Designing a nanobody against an IrrE N-terminal-like domain-containing protein

The target is an IrrE N-terminal-like domain-containing protein, and the sequence used may be just one domain of it. Its site is mostly helical, mixing charged, polar and hydrophobic side chains. The binder is a 112-residue nanobody.

Target sequence: MIRQRFILSKYDWNCMVYYAVDTYYTEEILDYMHSIGCDGNMLRTAYDNINSGNLNTGVTYSNFGTRETVMVIALTSSPKEFAKSWRHECGHMATHICQALGIDPYGEEIQYIGDDIVEKTWEYAKSLLCECDCCKNKVKHLIR

Starting nanobody: EVQLVESGGGLVQAGGSLRLSCVASGITLSGSLNAWYRQPPGNERDWVATIARRSPFYADSVKGRFTVSRDNAKNTLYLQMNSLEPEDTATYYCWDDDRRIWGQGTLVTVSS

All structures and outcomes here are computed rather than measured, and may be mistaken. Each step makes replacements in the working design, the best nanobody so far, and is compared with it. Numbering is sequential along each chain, not by an antibody scheme.

1. What do p.Ala52Tyr, p.Arg53Asn and p.Arg54Glu do in CDR2? Predicted affinity falls, and the starting design stays. All three original residues touch target Glu27, with binder Arg53 forming a salt bridge to it and a hydrogen bond to the backbone of target Thr23. The variant has no reliable pose. Removing positive charge and adding an acid near Glu27 may be responsible, as may the bulky tyrosine.

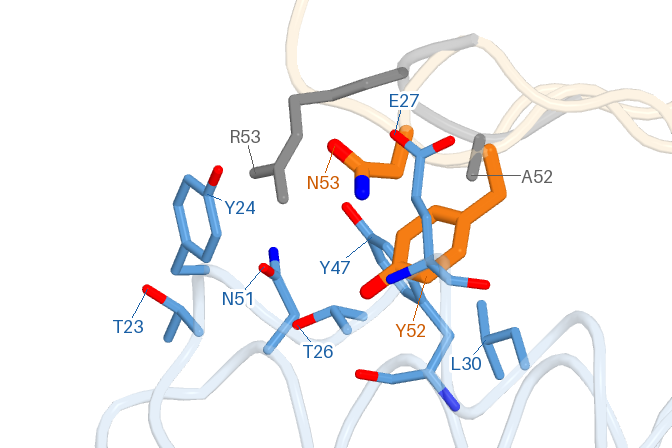
Replacements p.Ala52Tyr and p.Arg53Asn are overlaid on the earlier pose near target Thr23, Glu27 and Tyr47, with old side chains gray, new ones orange and target residues blue. In every panel, a dashed line is a polar contact in that particular model; the discussion ignores those that don't recur across predictions.

2. How does p.Asp97Gln in CDR3 fare? It is predicted to be highly advantageous and enters the working design. The aspartate rests against target Arg44 but lies close to the like charge of target Asp48. Glutamine hydrogen-bonds to both and packs against them and target Tyr47, while binder Asp98 gains a hydrogen bond to Tyr47. A neutral amide can donate and accept hydrogen bonds, which probably suits these oppositely charged neighbours.

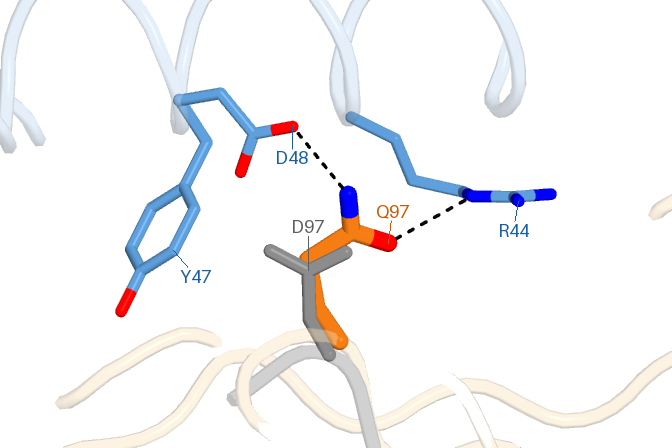
Replacement p.Asp97Gln is shown with target Arg44, Tyr47 and Asp48.

3. What follows from p.Ala52Leu in CDR2 with p.Arg99Lys in CDR3? The modelled interface improves, and both are kept. Alanine only grazes target Glu27, whereas leucine lies against target Thr26, Glu27 and Tyr47. Binder Arg53 also gains a hydrogen bond to the backbone of target Tyr24. Neither residue at binder position 99 makes a lasting contact, so better filling at 52 is the likelier cause, though it is not tested alone.

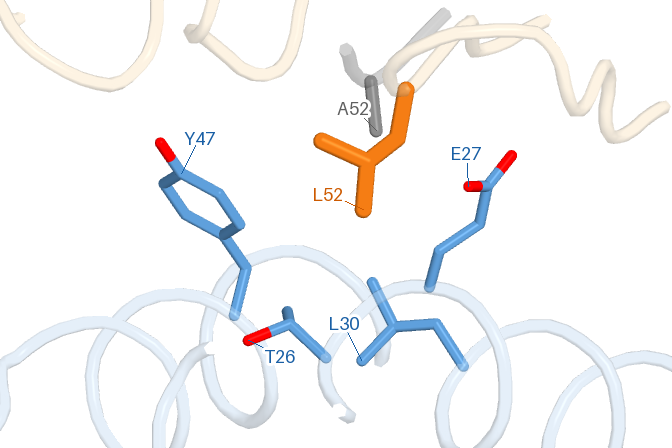
Replacement p.Ala52Leu is shown with target Thr26, Glu27, Leu30 and Tyr47.

4. What happens when p.Ser32Gly and p.Leu33Val in CDR1 join p.Phe57Met in CDR2? Predicted affinity falls sharply, and the set is dropped. Binder Ser32 brushes target Tyr47, Leu33 packs against target Arg44 and Tyr47, and Phe57 covers target Leu30, Asp31, His34 and Leu43. No dependable pose emerges afterwards. Shortening the leucine and losing the flat ring could each weaken packing.

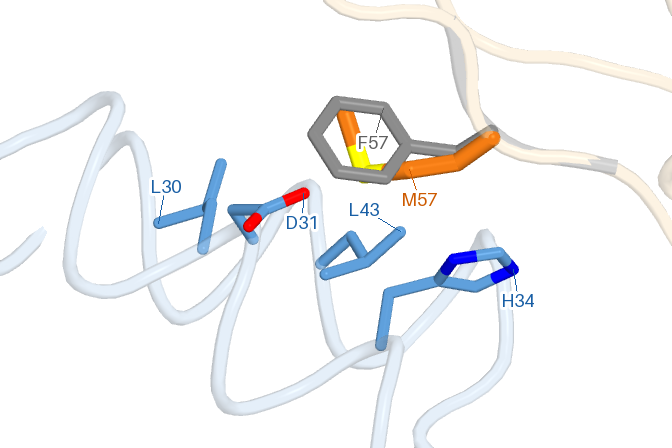
Replacement p.Phe57Met is overlaid on the earlier pose beside target Leu30, Asp31, His34 and Leu43.

5. And the pair p.Leu33Pro and p.Phe57Tyr? It is predicted to be severely damaging and is not kept. The variant cannot be placed with confidence, so the fate of the contacts at binder positions 33 and 57 is unknown. Proline restricts the backbone and removes a hydrogen-bond donor, while tyrosine adds a hydroxyl to the ring. This step cannot separate their effects.

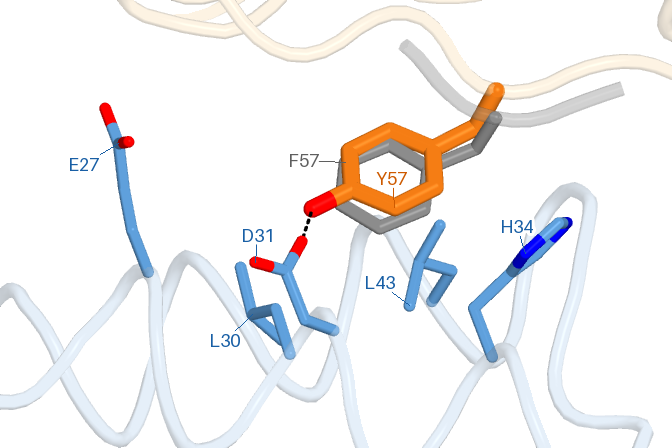
Replacement p.Phe57Tyr is shown with target Glu27, Leu30, Asp31, His34 and Leu43.

6. How does CDR3 respond to p.Gln97Asp and p.Asp98Thr? The modelled interface deteriorates greatly, so both are discarded. Aspartate at 97 loses the hydrogen bonds to target Arg44 and Asp48 and again brings like charges together. Threonine at 98 gives up the bond to target Tyr47. Binder Leu33 and Tyr37 also stop packing against Arg44, and a regained salt bridge from binder Arg53 to target Glu27 apparently cannot compensate.

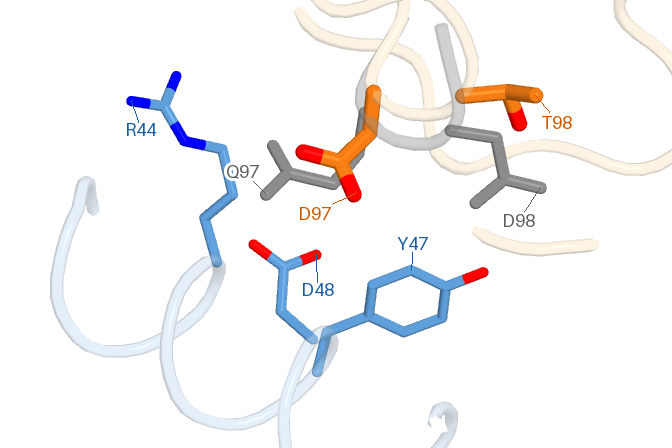
Replacements p.Gln97Asp and p.Asp98Thr are shown with target Arg44, Tyr47 and Asp48.

7. What comes of p.Ser32Phe, p.Leu52Gln and p.Arg53Asn? They are expected to reduce affinity greatly, and the working design stands. Beforehand, binder Leu52 packs against target Thr26, Glu27 and Tyr47, and Arg53 bonds to the backbone of target Thr23 and Tyr24. The variant has no trustworthy pose. Glutamine may be too polar, asparagine too short, or phenylalanine too large for a position at the edge of target Tyr47.

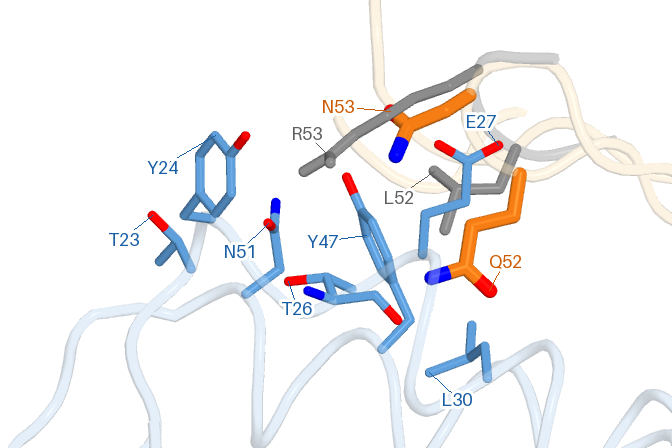
Replacements p.Leu52Gln and p.Arg53Asn are overlaid on the earlier pose near target Thr23, Tyr24, Glu27 and Tyr47.

8. What is the effect of p.Trp95Asp in CDR3? The variant is far inferior by the score and is set aside. Tryptophan lies against target Arg44, and aspartate forms a salt bridge with it instead. However, binder Leu33 and Tyr37 lose their packing on Arg44, and Tyr37 loses its hydrogen bond to it. The large ring probably holds the arginine among these neighbours, which seems to matter more than pairing its charge.

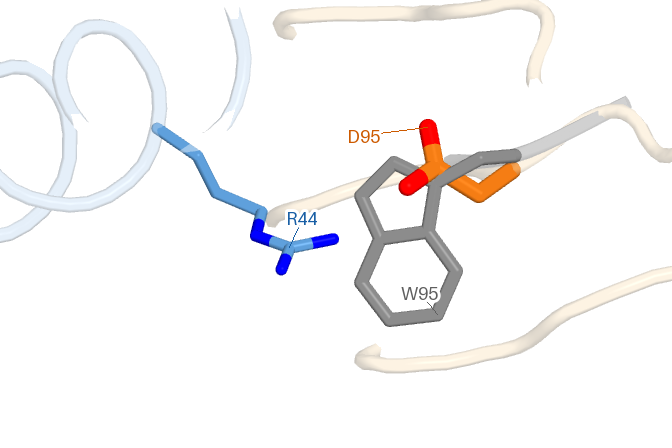
Replacement p.Trp95Asp is shown with target Arg44.

9. Where do p.Gly31Phe, p.Phe57His and p.Tyr58Thr lead? Predicted affinity drops steeply, and none is retained. In the working design, binder Gly31 skims target Tyr47, Phe57 covers the patch around target Leu30, and the Tyr58 backbone bonds to target His34. With no credible pose for the variant, the cause is uncertain. Histidine, smaller and more polar than phenylalanine, may suit the target's leucines poorly.

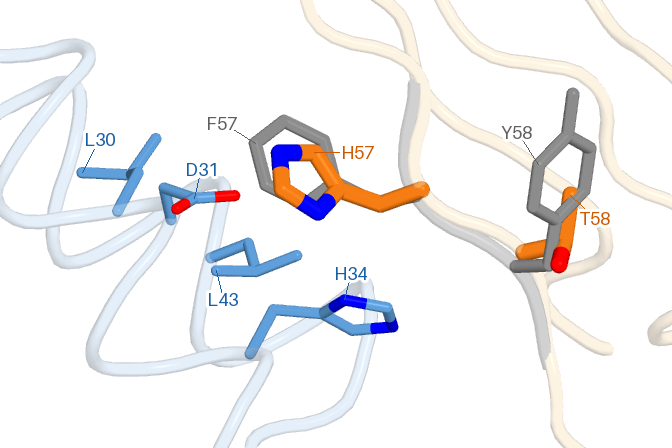
Replacements p.Phe57His and p.Tyr58Thr are overlaid on the earlier pose beside target Leu30, Asp31, His34 and Leu43.

10. What about p.Leu33Thr, p.Arg53Asn and p.Phe57Leu? The combination is predicted to be very damaging and is left behind. It shrinks binder side chains that meet target Arg44 and Tyr47, the Thr23 and Tyr24 backbone, and the Leu30 patch, respectively. No convincing pose results. Lost reach is a plausible explanation, but no single replacement can be blamed.

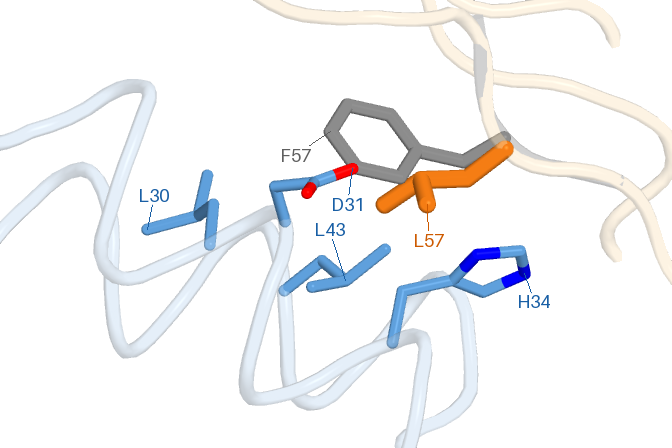
Replacement p.Phe57Leu is overlaid on the earlier pose beside target Leu30, Asp31, His34 and Leu43.

11. How do p.Leu52Phe, p.Arg54Asn and p.Phe57Tyr act together in CDR2? They are expected to enhance affinity, and all pass into the working design. Binder Phe52 keeps leucine's contacts and also reaches target Leu30, while Asn54 preserves the backbone bond to target Glu27. Tyr57 retains the ring's packing and hydrogen-bonds to target Asp31, as binder Ser55 now does too. These gains seem to outweigh losing the contacts of binder Leu33 with target Arg44 and binder Tyr58 with target His34. Credit cannot be divided, but proline now looks the likelier problem in step 5.

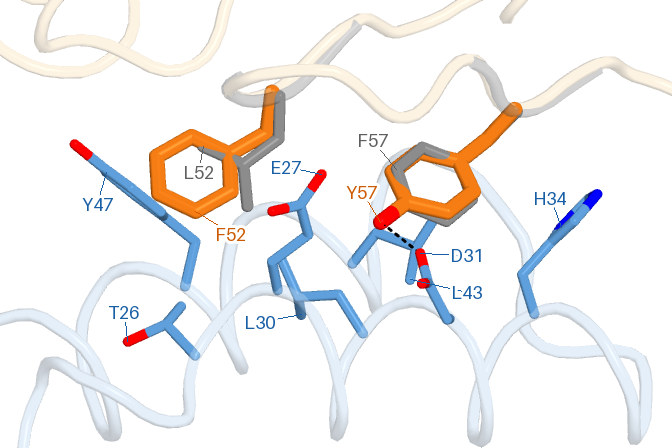
Replacements p.Phe57Tyr and p.Leu52Phe are shown with target Thr26, Glu27, Leu30, Asp31, His34, Leu43 and Tyr47.

12. What results from p.Tyr57Arg with p.Arg100Ser in CDR3? The variant is much inferior by the score and is not adopted. It gives up both the binder ring that covers target Leu30 and Leu43 and the salt bridge from binder Arg100 to target Asp48. Arginine at 57 could in principle pair with target Asp31, but no reliable pose supports this. Either loss may matter.

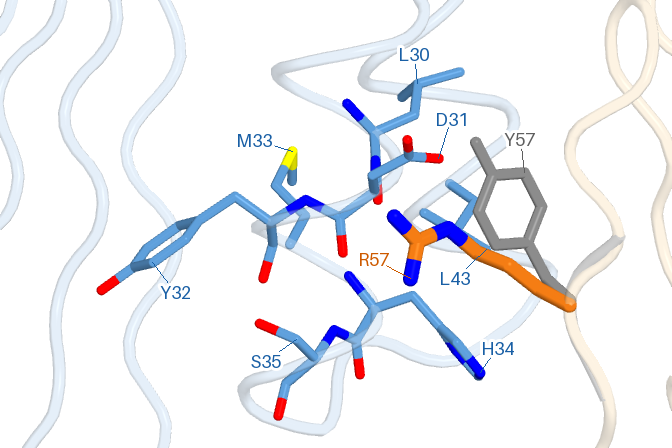
Replacement p.Tyr57Arg is overlaid on the earlier pose near target Leu30, Asp31, His34 and Leu43.

13. How do p.Leu33Ile, p.Ser55Asn and p.Arg100Asn turn out? Predicted affinity falls a long way, leaving the working design unchanged. Binder Leu33 rests on target Tyr47, Ser55 bonds to target Glu27 and Asp31, and Arg100 pairs with target Asp48. The variant's placement is uncertain. Asparagine cannot form the salt bridge at 100 and may crowd position 55, while isoleucine branches closer to the backbone than leucine.

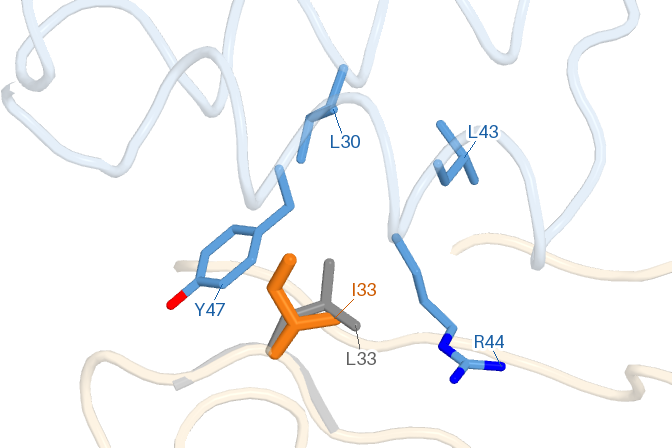
Replacement p.Leu33Ile is overlaid on the earlier pose beside target Leu30, Leu43, Arg44 and Tyr47.

14. What do p.Tyr58Arg and p.Gln97Asp bring? They are expected to reduce affinity substantially and are dropped. Binder Tyr58 has only glancing contact with target His34, whereas Gln97 bonds to target Arg44 and Asp48. No pose is dependable here, but steps 2 and 6 suggest that returning an acid beside Asp48 contributes.

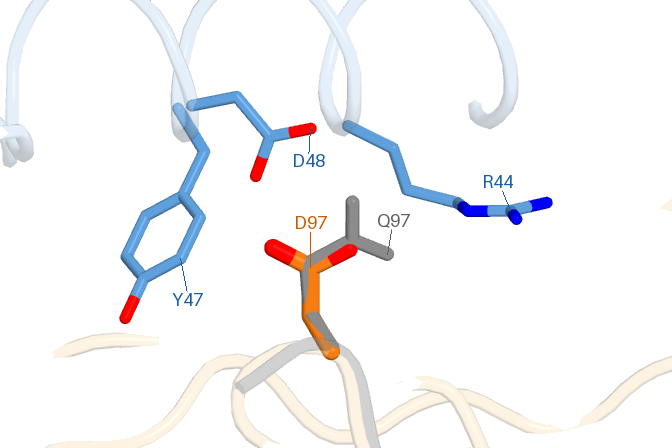
Replacement p.Gln97Asp is overlaid on the earlier pose beside target Arg44, Tyr47 and Asp48.

15. What is the result of p.Phe52Ile with p.Gln97Asn? The modelled interface deteriorates markedly, and neither is kept. Isoleucine touches only target Tyr47, losing target Thr26, Glu27 and Leu30. Asparagine still bonds to target Asp48, but no longer bonds to target Arg44 or packs against Tyr47. Binder Arg53 trades its bond to target Tyr24 for links to target Glu27 and Asn51. Both new side chains appear too short for their places.

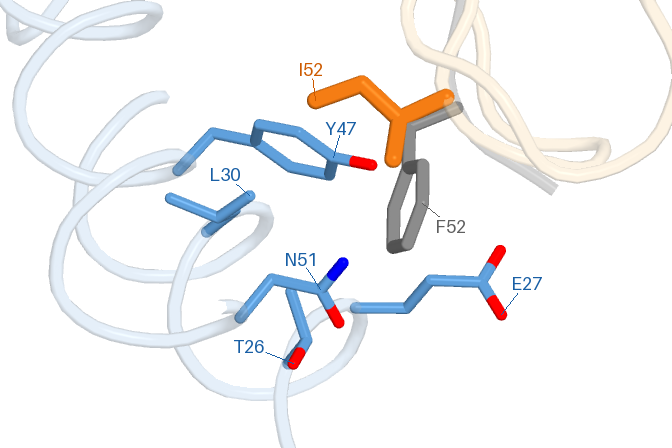
Replacement p.Phe52Ile is shown with target Thr26, Glu27, Leu30, Tyr47 and Asn51.

16. How do p.Gly31Arg and p.Phe52Val compare? The pair is inferior by the score and is not carried forward. Binder Arg31 gains a backbone hydrogen bond with target Tyr47. Valine keeps contact with target Leu30 and Tyr47 but loses Thr26 and Glu27, and binder Asn54 and Ser55 lose their backbone bonds to Glu27. The smaller side chain may let CDR2 shift, though the arginine could also contribute.

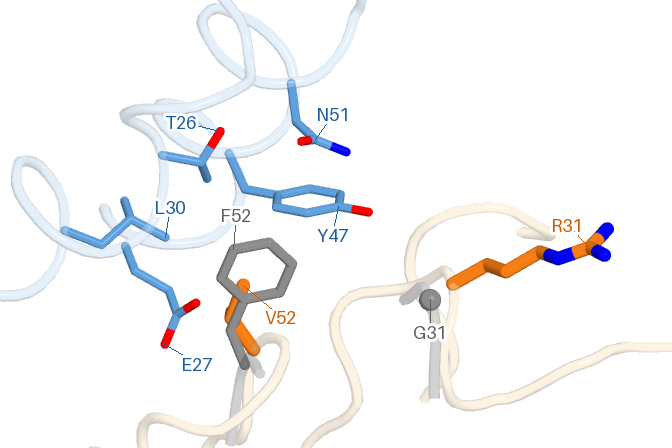
Replacements p.Phe52Val and p.Gly31Arg are shown with target Thr26, Glu27, Leu30, Tyr47 and Asn51.

The best design overall comes from step 11. It carries p.Ala52Phe, p.Arg54Asn, p.Phe57Tyr, p.Asp97Gln and p.Arg99Lys, has a confidently modelled interface, and is far superior to the start by the score.

Final nanobody: EVQLVESGGGLVQAGGSLRLSCVASGITLSGSLNAWYRQPPGNERDWVATIFRNSPYYADSVKGRFTVSRDNAKNTLYLQMNSLEPEDTATYYCWDQDKRIWGQGTLVTVSS

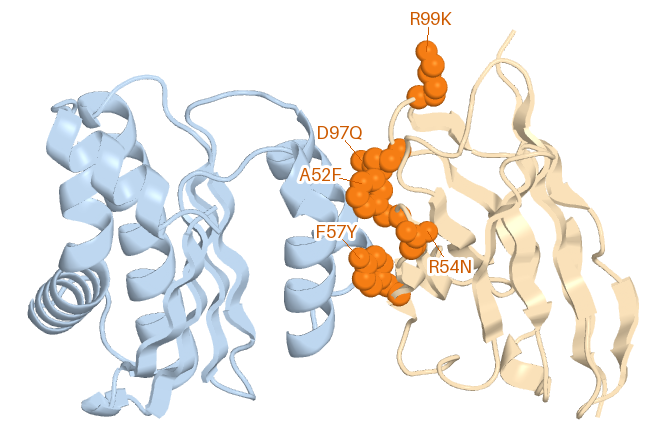
The final complex shows the target in pale blue and the binder in pale orange, with side chains that differ from the start as orange spheres.

For this target, the predictions favor a neutral amide long enough to link target Arg44 and Asp48, supplied by binder Gln97, and a large ring against Arg44, supplied by binder Trp95. These preferences have the clearest support, because each position is changed alone.

Evidence from combined replacements favors a large hydrophobic residue at binder position 52, spanning target Thr26, Glu27, Leu30 and Tyr47. It also favors phenylalanine or tyrosine at binder position 57, over target Leu30, His34 and Leu43, with tyrosine adding a bond to target Asp31. Binder Leu33 and Asp98 at target Tyr47, Arg53 and Ser55 around target Glu27, and Arg100 at target Asp48 appear worth keeping, as do the framework contacts of binder Tyr37 and Trp47.

The predictions disfavor acids at binder positions 95 and 97 and, less certainly, shorter side chains at 52, 53 and 97 or the loss of the six-membered ring at 57. A new salt bridge is not expected to help here if it costs the packing around it.